The target is an HTH arsR-type domain-containing protein.

Target sequence: MPDTTPEELVAVAEVGPVQEVLQAIADPVRLEMVRRLAAAPDLTVRCSALYDDIGKSTASHHFKVLRESGLTERLSIEGQPHQRLRLSAVGERYPGLLDTVIQALDD

Starting nanobody, numbered sequentially along the chain: EVQLVESGGGLVQPGRSLTLSCAASGSKVEFYSMGWYRQAPGKQRELVAAIGTEGINYADSVKGRFTISRDNAKNSIYLQMNSLRPEDTALYYCARLKIGNFEADYWGQGTQVTVSS

This is the structural model for those sequences.
Amino acid sequence: MPDTTPEELVAVAEVGPVQEVLQAIADPVRLEMVRRLAAAPDLTVRCSALYDDIGKSTASHHFKVLRESGLTERLSIEGQPHQRLRLSAVGERYPGLLDTVIQALDD
Amino acid sequence: EVQLVESGGGLVQPGRSLTLSCAASGSKVEFYSMGWYRQAPGKQRELVAAIGTEGINYADSVKGRFTISRDNAKNSIYLQMNSLRPEDTALYYCARLKIGNFEADYWGQGTQVTVSS
Repeated sequence: MPDTTPEELVAVAEVGPVQEVLQAIADPVRLEMVRRLAAAPDLTVRCSALYDDIGKSTASHHFKVLRESGLTERLSIEGQPHQRLRLSAVGERYPGLLDTVIQALDD
Repeated sequence: EVQLVESGGGLVQPGRSLTLSCAASGSKVEFYSMGWYRQAPGKQRELVAAIGTEGINYADSVKGRFTISRDNAKNSIYLQMNSLRPEDTALYYCARLKIGNFEADYWGQGTQVTVSS
């Protein structure tokens, strides 16, 4: 796993085309990661709290897919890596999309 | 339909404890940030505590005295209130928070807590 710096932890991709966003959340692991982020008051969760029974390298792959789609951003808080859901940015491009997905999971 | 039902309020003396419960139906508490709010007569409703995936937030006035918790299996949240003071007297509401902020989209009917000698 590459060593990341604070500058790399603030790099943010644009919210992608809807097909890329949907593909990013089609995976059950990534969808659960999004659910956990949405259930945090500040939309921010430590990376280690976003997965349970998968390895670190597998989790890093999923984080990368989410980041590259523009759904999430990575940041460092007190020296610990975190992911944050880009609810506002996604909502600007696709109003209501994430809200609807979370409500559907609540079904 | 989302329903939030609070219980556990009552009249207690200063320094005593109460536990409030909120049972949710029509929505899974684990899928949202959940909160307790309170409203004293003549005042605006204020956030007391919120709980999410791993984050917990407390109003400064209750830190160290109140503890919010969640039981996903019972689809419930709780507020343990210790060292109660007369200024904690209020109607306490359970709330489901909107994704991304501390604004509620569903409220319970509230449970009264009165702290008086």

All structures and binding outcomes here come from prediction, and none has been measured.

What happens when p.Ser33Tyr puts an aromatic ring into the binder's CDR1?

The substitution is strongly disfavored by the calculation. Binder Ser33 hydrogen-bonds to the backbone of target Ala39 and rests against target Pro41, whereas the tyrosine variant has no reliable placement. A position so close to the target's backbone probably lacks room for a ring. The starting design remains the incumbent, the best so far, on which each step is built.

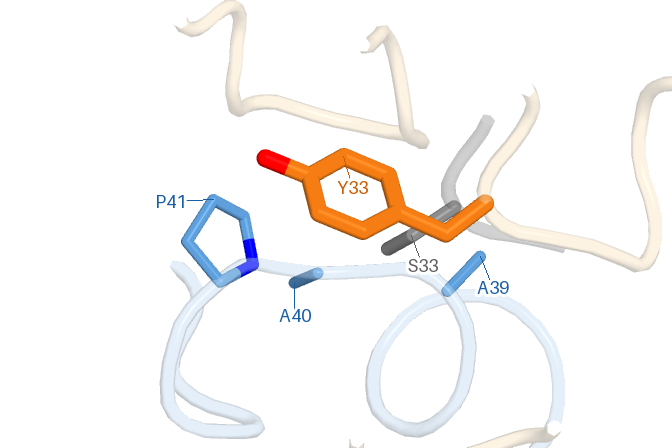
Binder p.Ser33Tyr beside target Ala39, Ala40 and Pro41, with the old side chain gray, the new one orange and target residues blue. In every panel, a dashed line is a polar contact in that particular model; only those that persist from model to model count as bonds in the text.

How does p.Glu30Asp, which shortens an acidic side chain in CDR1, compare with the incumbent?

It is predicted to impair binding severely and is dropped. Binder Glu30 holds target Arg35 through a salt bridge and a backbone hydrogen bond. Aspartate keeps the charge but yields no dependable model of the complex, which suggests that the reach of the carboxylate matters too.

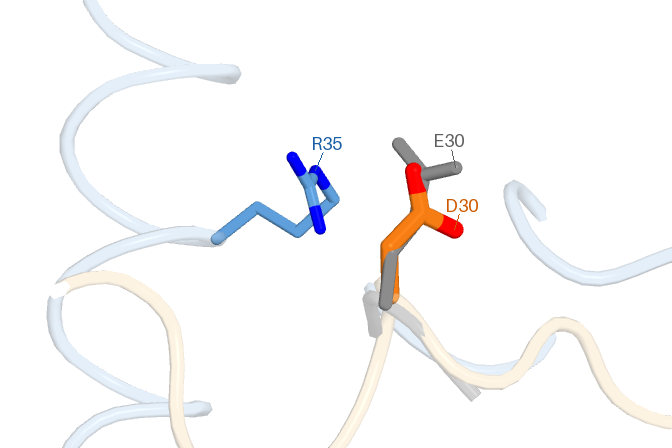
Binder p.Glu30Asp with target Arg35.

What does removing a CDR1 hydroxyl with p.Ser33Ala do?

This step is disfavored, though less heavily than tyrosine at the same position. Alanine cannot make serine's side-chain hydrogen bond to the backbone of target Ala39. That loss is a plausible cause, but the variant's position on the target is too uncertain to confirm it. The incumbent is unchanged.

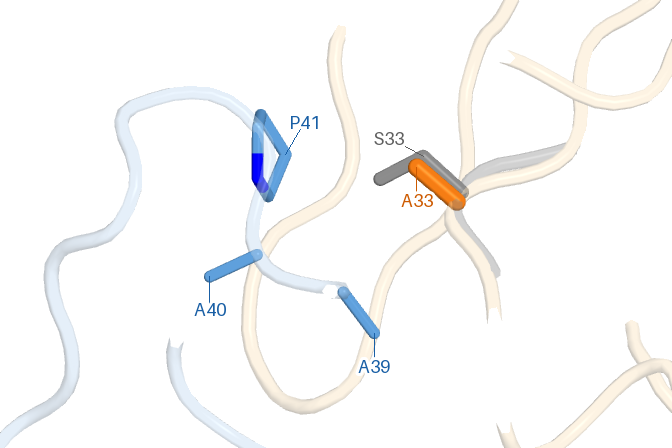
Binder p.Ser33Ala near target Ala39, Ala40 and Pro41.

In CDR3, what follows from p.Ile99Val?

The change is predicted to destabilize the complex greatly and is set aside. Binder Ile99 lies against a nonpolar patch formed by target Ala38, Leu87 and Ile102. The valine variant cannot be placed with confidence, perhaps because a side chain one carbon shorter no longer spans that patch.

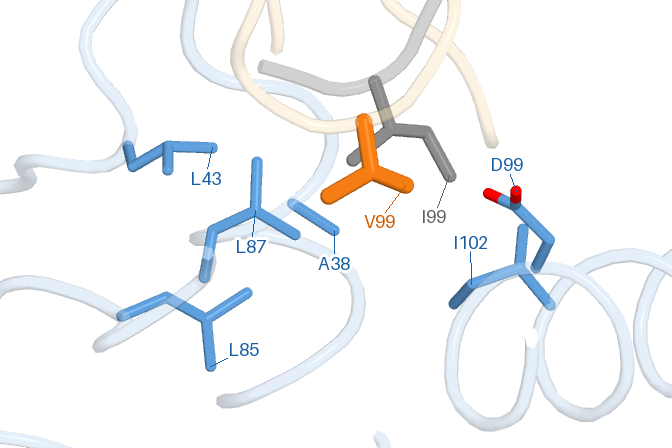
Binder p.Ile99Val among target residues including Ala38, Leu87 and Ile102.

How does the binder fare when p.Phe102Gln exchanges a CDR3 ring for an amide?

The calculation strongly disfavors it, so the incumbent stands. Binder Phe102 leans on target Pro41, and aromatic faces generally pair well with proline rings. Flexible, polar glutamine offers no comparable surface, which may be why no clear binding arrangement emerges.

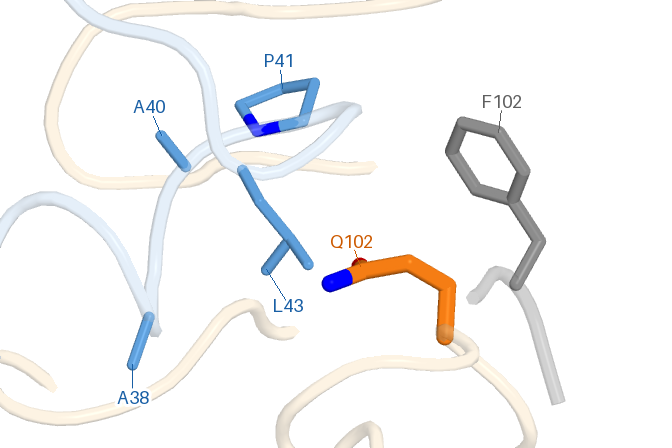
Binder p.Phe102Gln with target Ala38, Ala40, Pro41 and Leu43.

What is the effect of adding a negative charge to CDR1 through p.Phe31Glu?

Binding is predicted to be severely impaired, and the variant is discarded. Binder Phe31 nestles against target Arg35, Leu105 and Asp106. Glutamate could in principle pair with the arginine, but it would give up the ring's packing and approach the like-charged aspartate. This remains an inference, as the variant has no trustworthy pose.

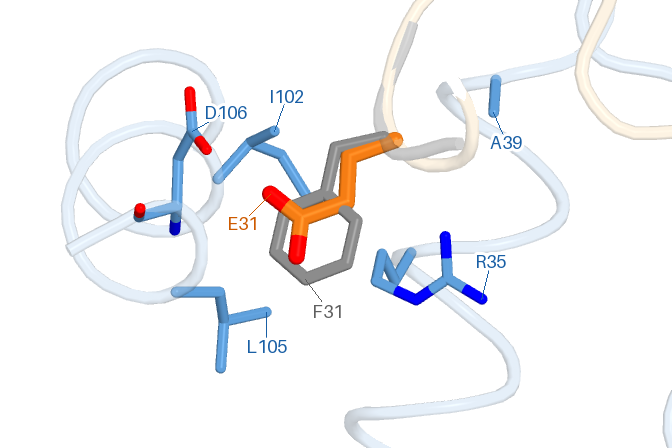
Binder p.Phe31Glu, overlaid on the incumbent's pose, near target Arg35, Leu105 and Asp106.

What if p.Gly52Lys in CDR2 and p.Ile99Tyr in CDR3 are made together?

The pair is heavily disfavored, and neither is kept. Binder Gly52 only grazes target Ala39, Ala40 and Pro41, while binder Ile99 occupies the nonpolar patch. Lysine might crowd the target's loop, and rigid tyrosine might fit the patch poorly. With no reliable structure and neither substitution tested alone, the blame cannot be divided.

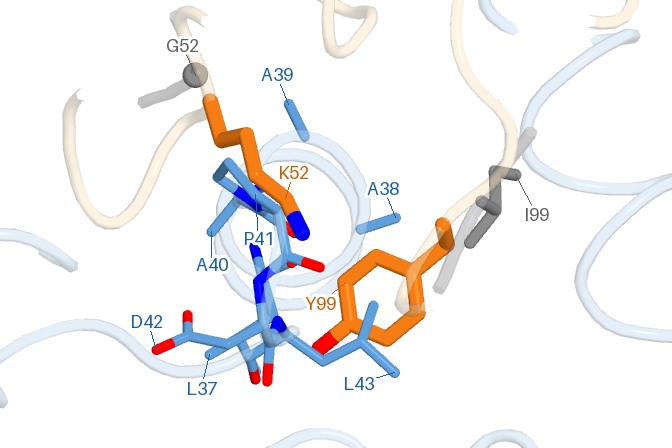
Binder p.Gly52Lys and p.Ile99Tyr, overlaid on the incumbent's pose, with target Leu37 through Leu43.

How does the calculation treat p.Lys28Trp in CDR1 combined with p.Phe102Met in CDR3?

Together they are predicted to destabilize the complex sharply, leaving the incumbent in place. Binder Lys28 makes a backbone hydrogen bond with target Asp106, and binder Phe102 covers target Pro41. The variant's contacts cannot be read reliably. Bulky tryptophan could shift CDR1, or methionine could be a poor replacement for the ring, but this step cannot separate the two.

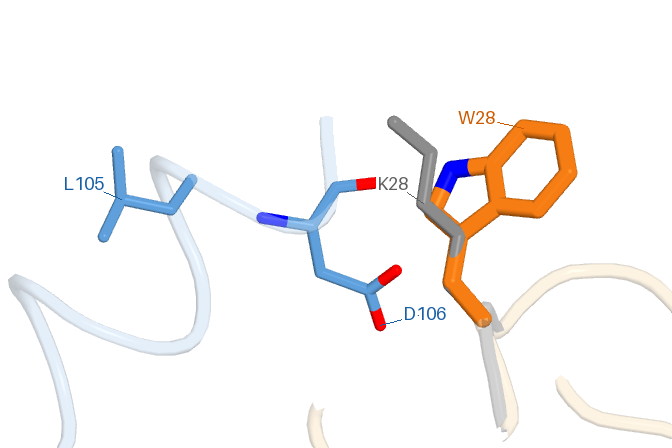
Binder p.Lys28Trp, overlaid on the incumbent's pose, beside target Leu105 and Asp106.

What comes of giving a CDR3 glycine a side chain with p.Gly100Leu?

It is strongly disfavored and goes no further. Binder Gly100 sits at the edge of contact with target Pro41, Leu43 and Leu87. Although these neighbors are nonpolar, the leucine variant finds no convincing fit. The space may be too tight, or the loop may need backbone angles that glycine adopts most easily.

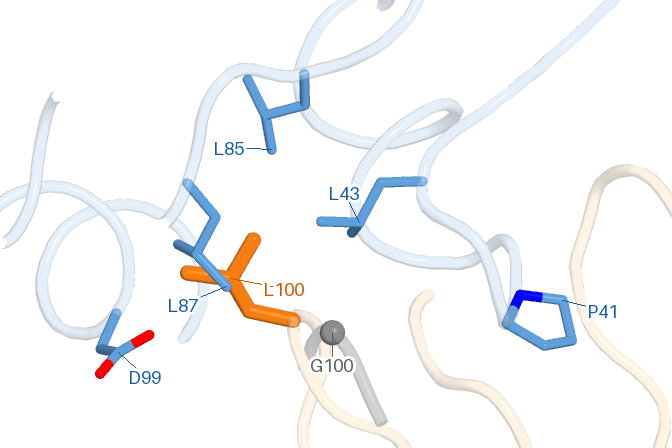
Binder p.Gly100Leu, overlaid on the incumbent's pose, near target Pro41, Leu43 and Leu87.

What happens when p.Ile99Met places an unbranched side chain in CDR3?

This substitution is predicted to improve binding, and the variant becomes the incumbent. Binder Met99 keeps isoleucine's contacts with target Ala38, Leu87 and Ile102 and also reaches target Leu98 and Asp99. Its length and flexibility probably let it follow this helical surface more closely, a reading consistent with the result for the shorter valine.

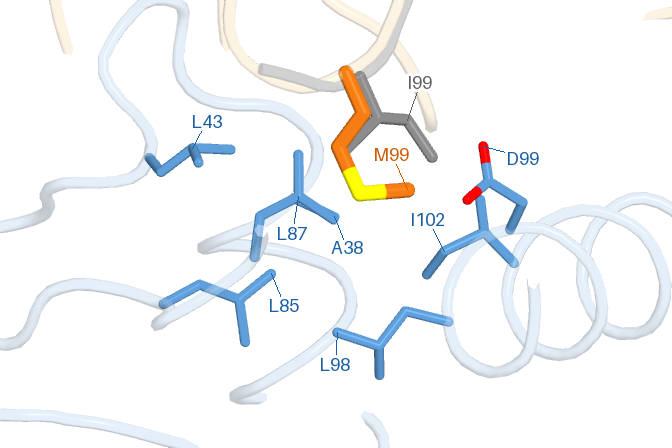
Binder p.Ile99Met with target residues including Ala38, Leu87, Leu98, Asp99 and Ile102.

With binder Met99 carried forward, how does p.Phe31Leu in CDR1 fare?

The calculation disfavors it by a wide margin, so phenylalanine stays. The ring's contacts with target Arg35, Leu105 and Asp106 give way to an uncertain pose. Since both leucine and glutamate fare poorly here, the site appears to need a broad aromatic face, beyond simple hydrophobicity.

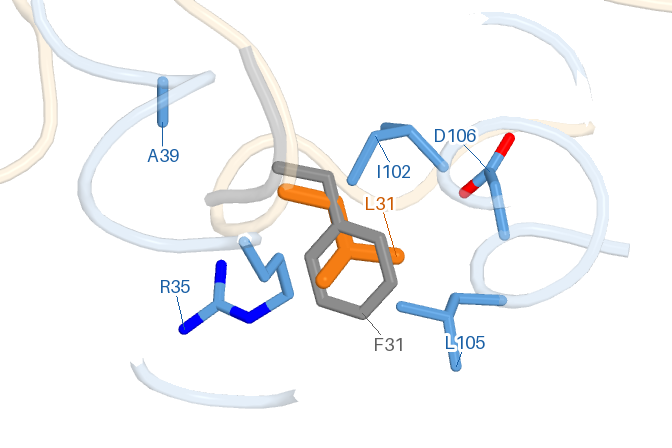
Binder p.Phe31Leu near target Arg35, Ala39, Ile102, Leu105 and Asp106.

What results from pairing p.Ser33Ala in CDR1 with p.Phe102Tyr in CDR3?

The pair is predicted to stabilize the complex, and both join Met99 in the incumbent. Binder Ala33 loses the hydrogen bond to target Ala39 but still touches target Pro41, while binder Tyr102 keeps a ring against that same proline.

Alanine alone is disfavored in the starting design, which makes it tempting to credit tyrosine. However, the binder now carries Met99, and tyrosine is not tested separately. The gain belongs to the pair, and these contacts do not explain it.

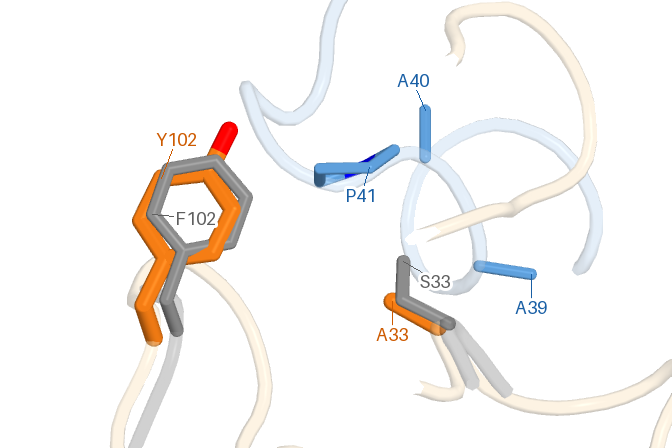
Binder p.Ser33Ala and p.Phe102Tyr around target Ala39, Ala40 and Pro41.

What does the added bulk of p.Gly55Leu do in CDR2?

Predicted binding is essentially unchanged, and the incumbent keeps its glycine. Binder Gly55 scarcely meets target Pro41, whereas leucine lies against both Pro41 and Asp42. Elsewhere, binder Glu54 gains contact with target Ala49, and binder Thr53 loses its packing against target Ala39. The gains and the loss may simply offset each other.

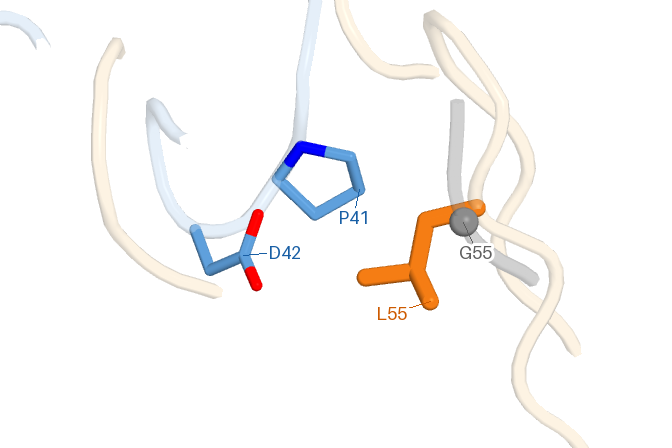
Binder p.Gly55Leu beside target Pro41 and Asp42.

How does p.Met99Leu, an exchange of nonpolar side chains in CDR3, compare?

It is predicted to impair binding greatly, and methionine is retained. Binder Leu99 still meets target Ala38, Asp99 and Ile102 but loses target Leu87 and Leu98. The shorter, branched side chain apparently cannot cover the whole patch.

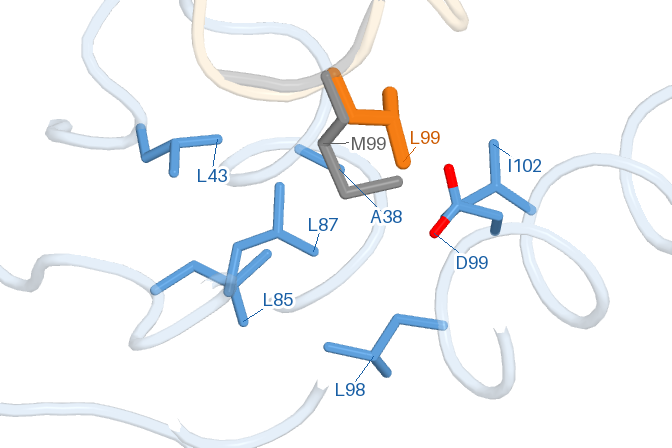
Binder p.Met99Leu with target residues including Ala38, Leu87, Leu98, Asp99 and Ile102.

What follows when p.Tyr102Glu brings an acid into CDR3?

The variant is strongly disfavored and is not adopted. Binder Tyr102 rests on target Pro41, but with glutamate the binder has no well-defined placement. As with glutamine, loss of the ring is a likely cause, and repulsion from target Asp42 could add to it.

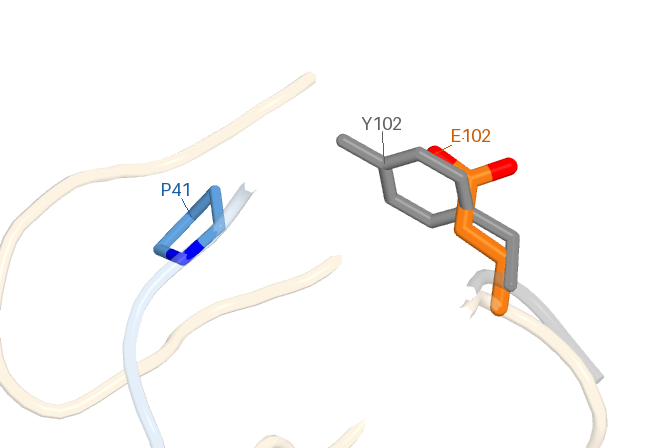
Binder p.Tyr102Glu with target Pro41.

What is the effect of p.Asn101Ser, which trims a polar side chain in CDR3?

The calculation favors it, and serine enters the incumbent. Both the old and the new residue only brush target Pro41, so direct contacts do not account for the gain. An effect on the shape of the loop is possible but unproven.

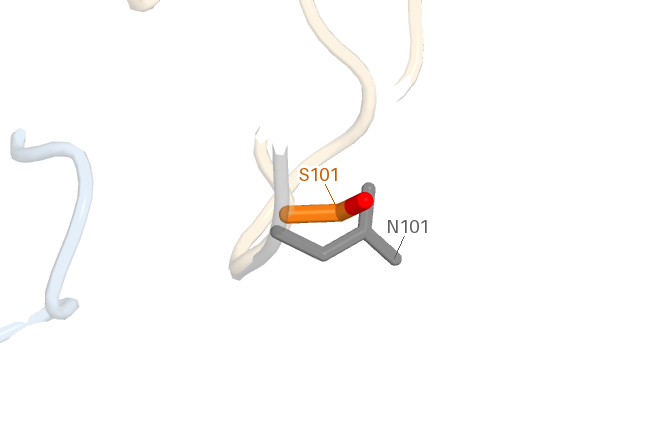
Binder p.Asn101Ser, with no target residue near enough to be drawn.

The best design overall carries p.Ser33Ala, p.Ile99Met, p.Asn101Ser and p.Phe102Tyr. It is strongly favored over the starting nanobody, and its interface is predicted with confidence.

Its sequence: EVQLVESGGGLVQPGRSLTLSCAASGSKVEFYAMGWYRQAPGKQRELVAAIGTEGINYADSVKGRFTISRDNAKNSIYLQMNSLRPEDTALYYCARLKMGSYEADYWGQGTQVTVSS

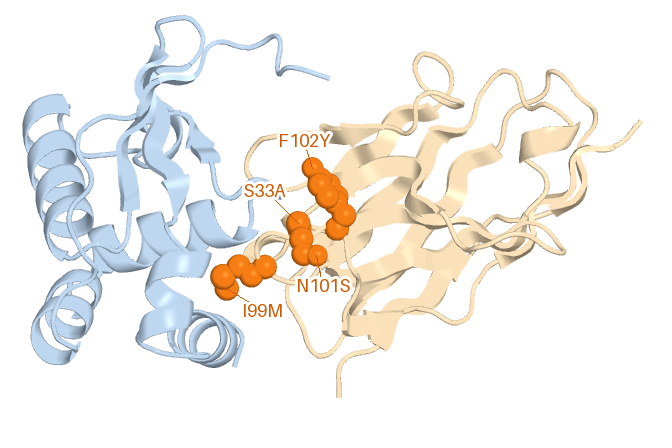
The whole final complex, with the target pale blue, the binder pale orange and the side chains that differ from the start as orange spheres.

Against this target, the predictions favor a binder that engages with all three CDRs. In CDR1, they favor glutamate at position 30 for a salt bridge to target Arg35, and phenylalanine at 31 against target Arg35, Leu105 and Asp106. Position 33 appears best kept small beside target Pro41, with alanine favored only in a binder that also has Met99 and Tyr102. Binder Ser27, Lys28 and Tyr32 supply hydrogen bonds to target Asp106, though none is varied alone.

In CDR2, binder Thr53 hydrogen-bonds to the target backbone at Arg36 and Ala39, and binder Glu54 forms a salt bridge with target Arg46. Their roles rest on the modelled contacts only.

In CDR3, the predictions favor long, flexible methionine at position 99, spanning target Ala38, Leu87, Leu98, Asp99 and Ile102. They also favor serine over asparagine at 101, and an aromatic ring at 102 against target Pro41. In the final model, binder Tyr102 additionally hydrogen-bonds to target Asp42.

The calculations argue against shortening binder Glu30, removing the rings at binder positions 31 and 102, putting a shorter, branched side chain at 99, or adding bulk at 33 or 100.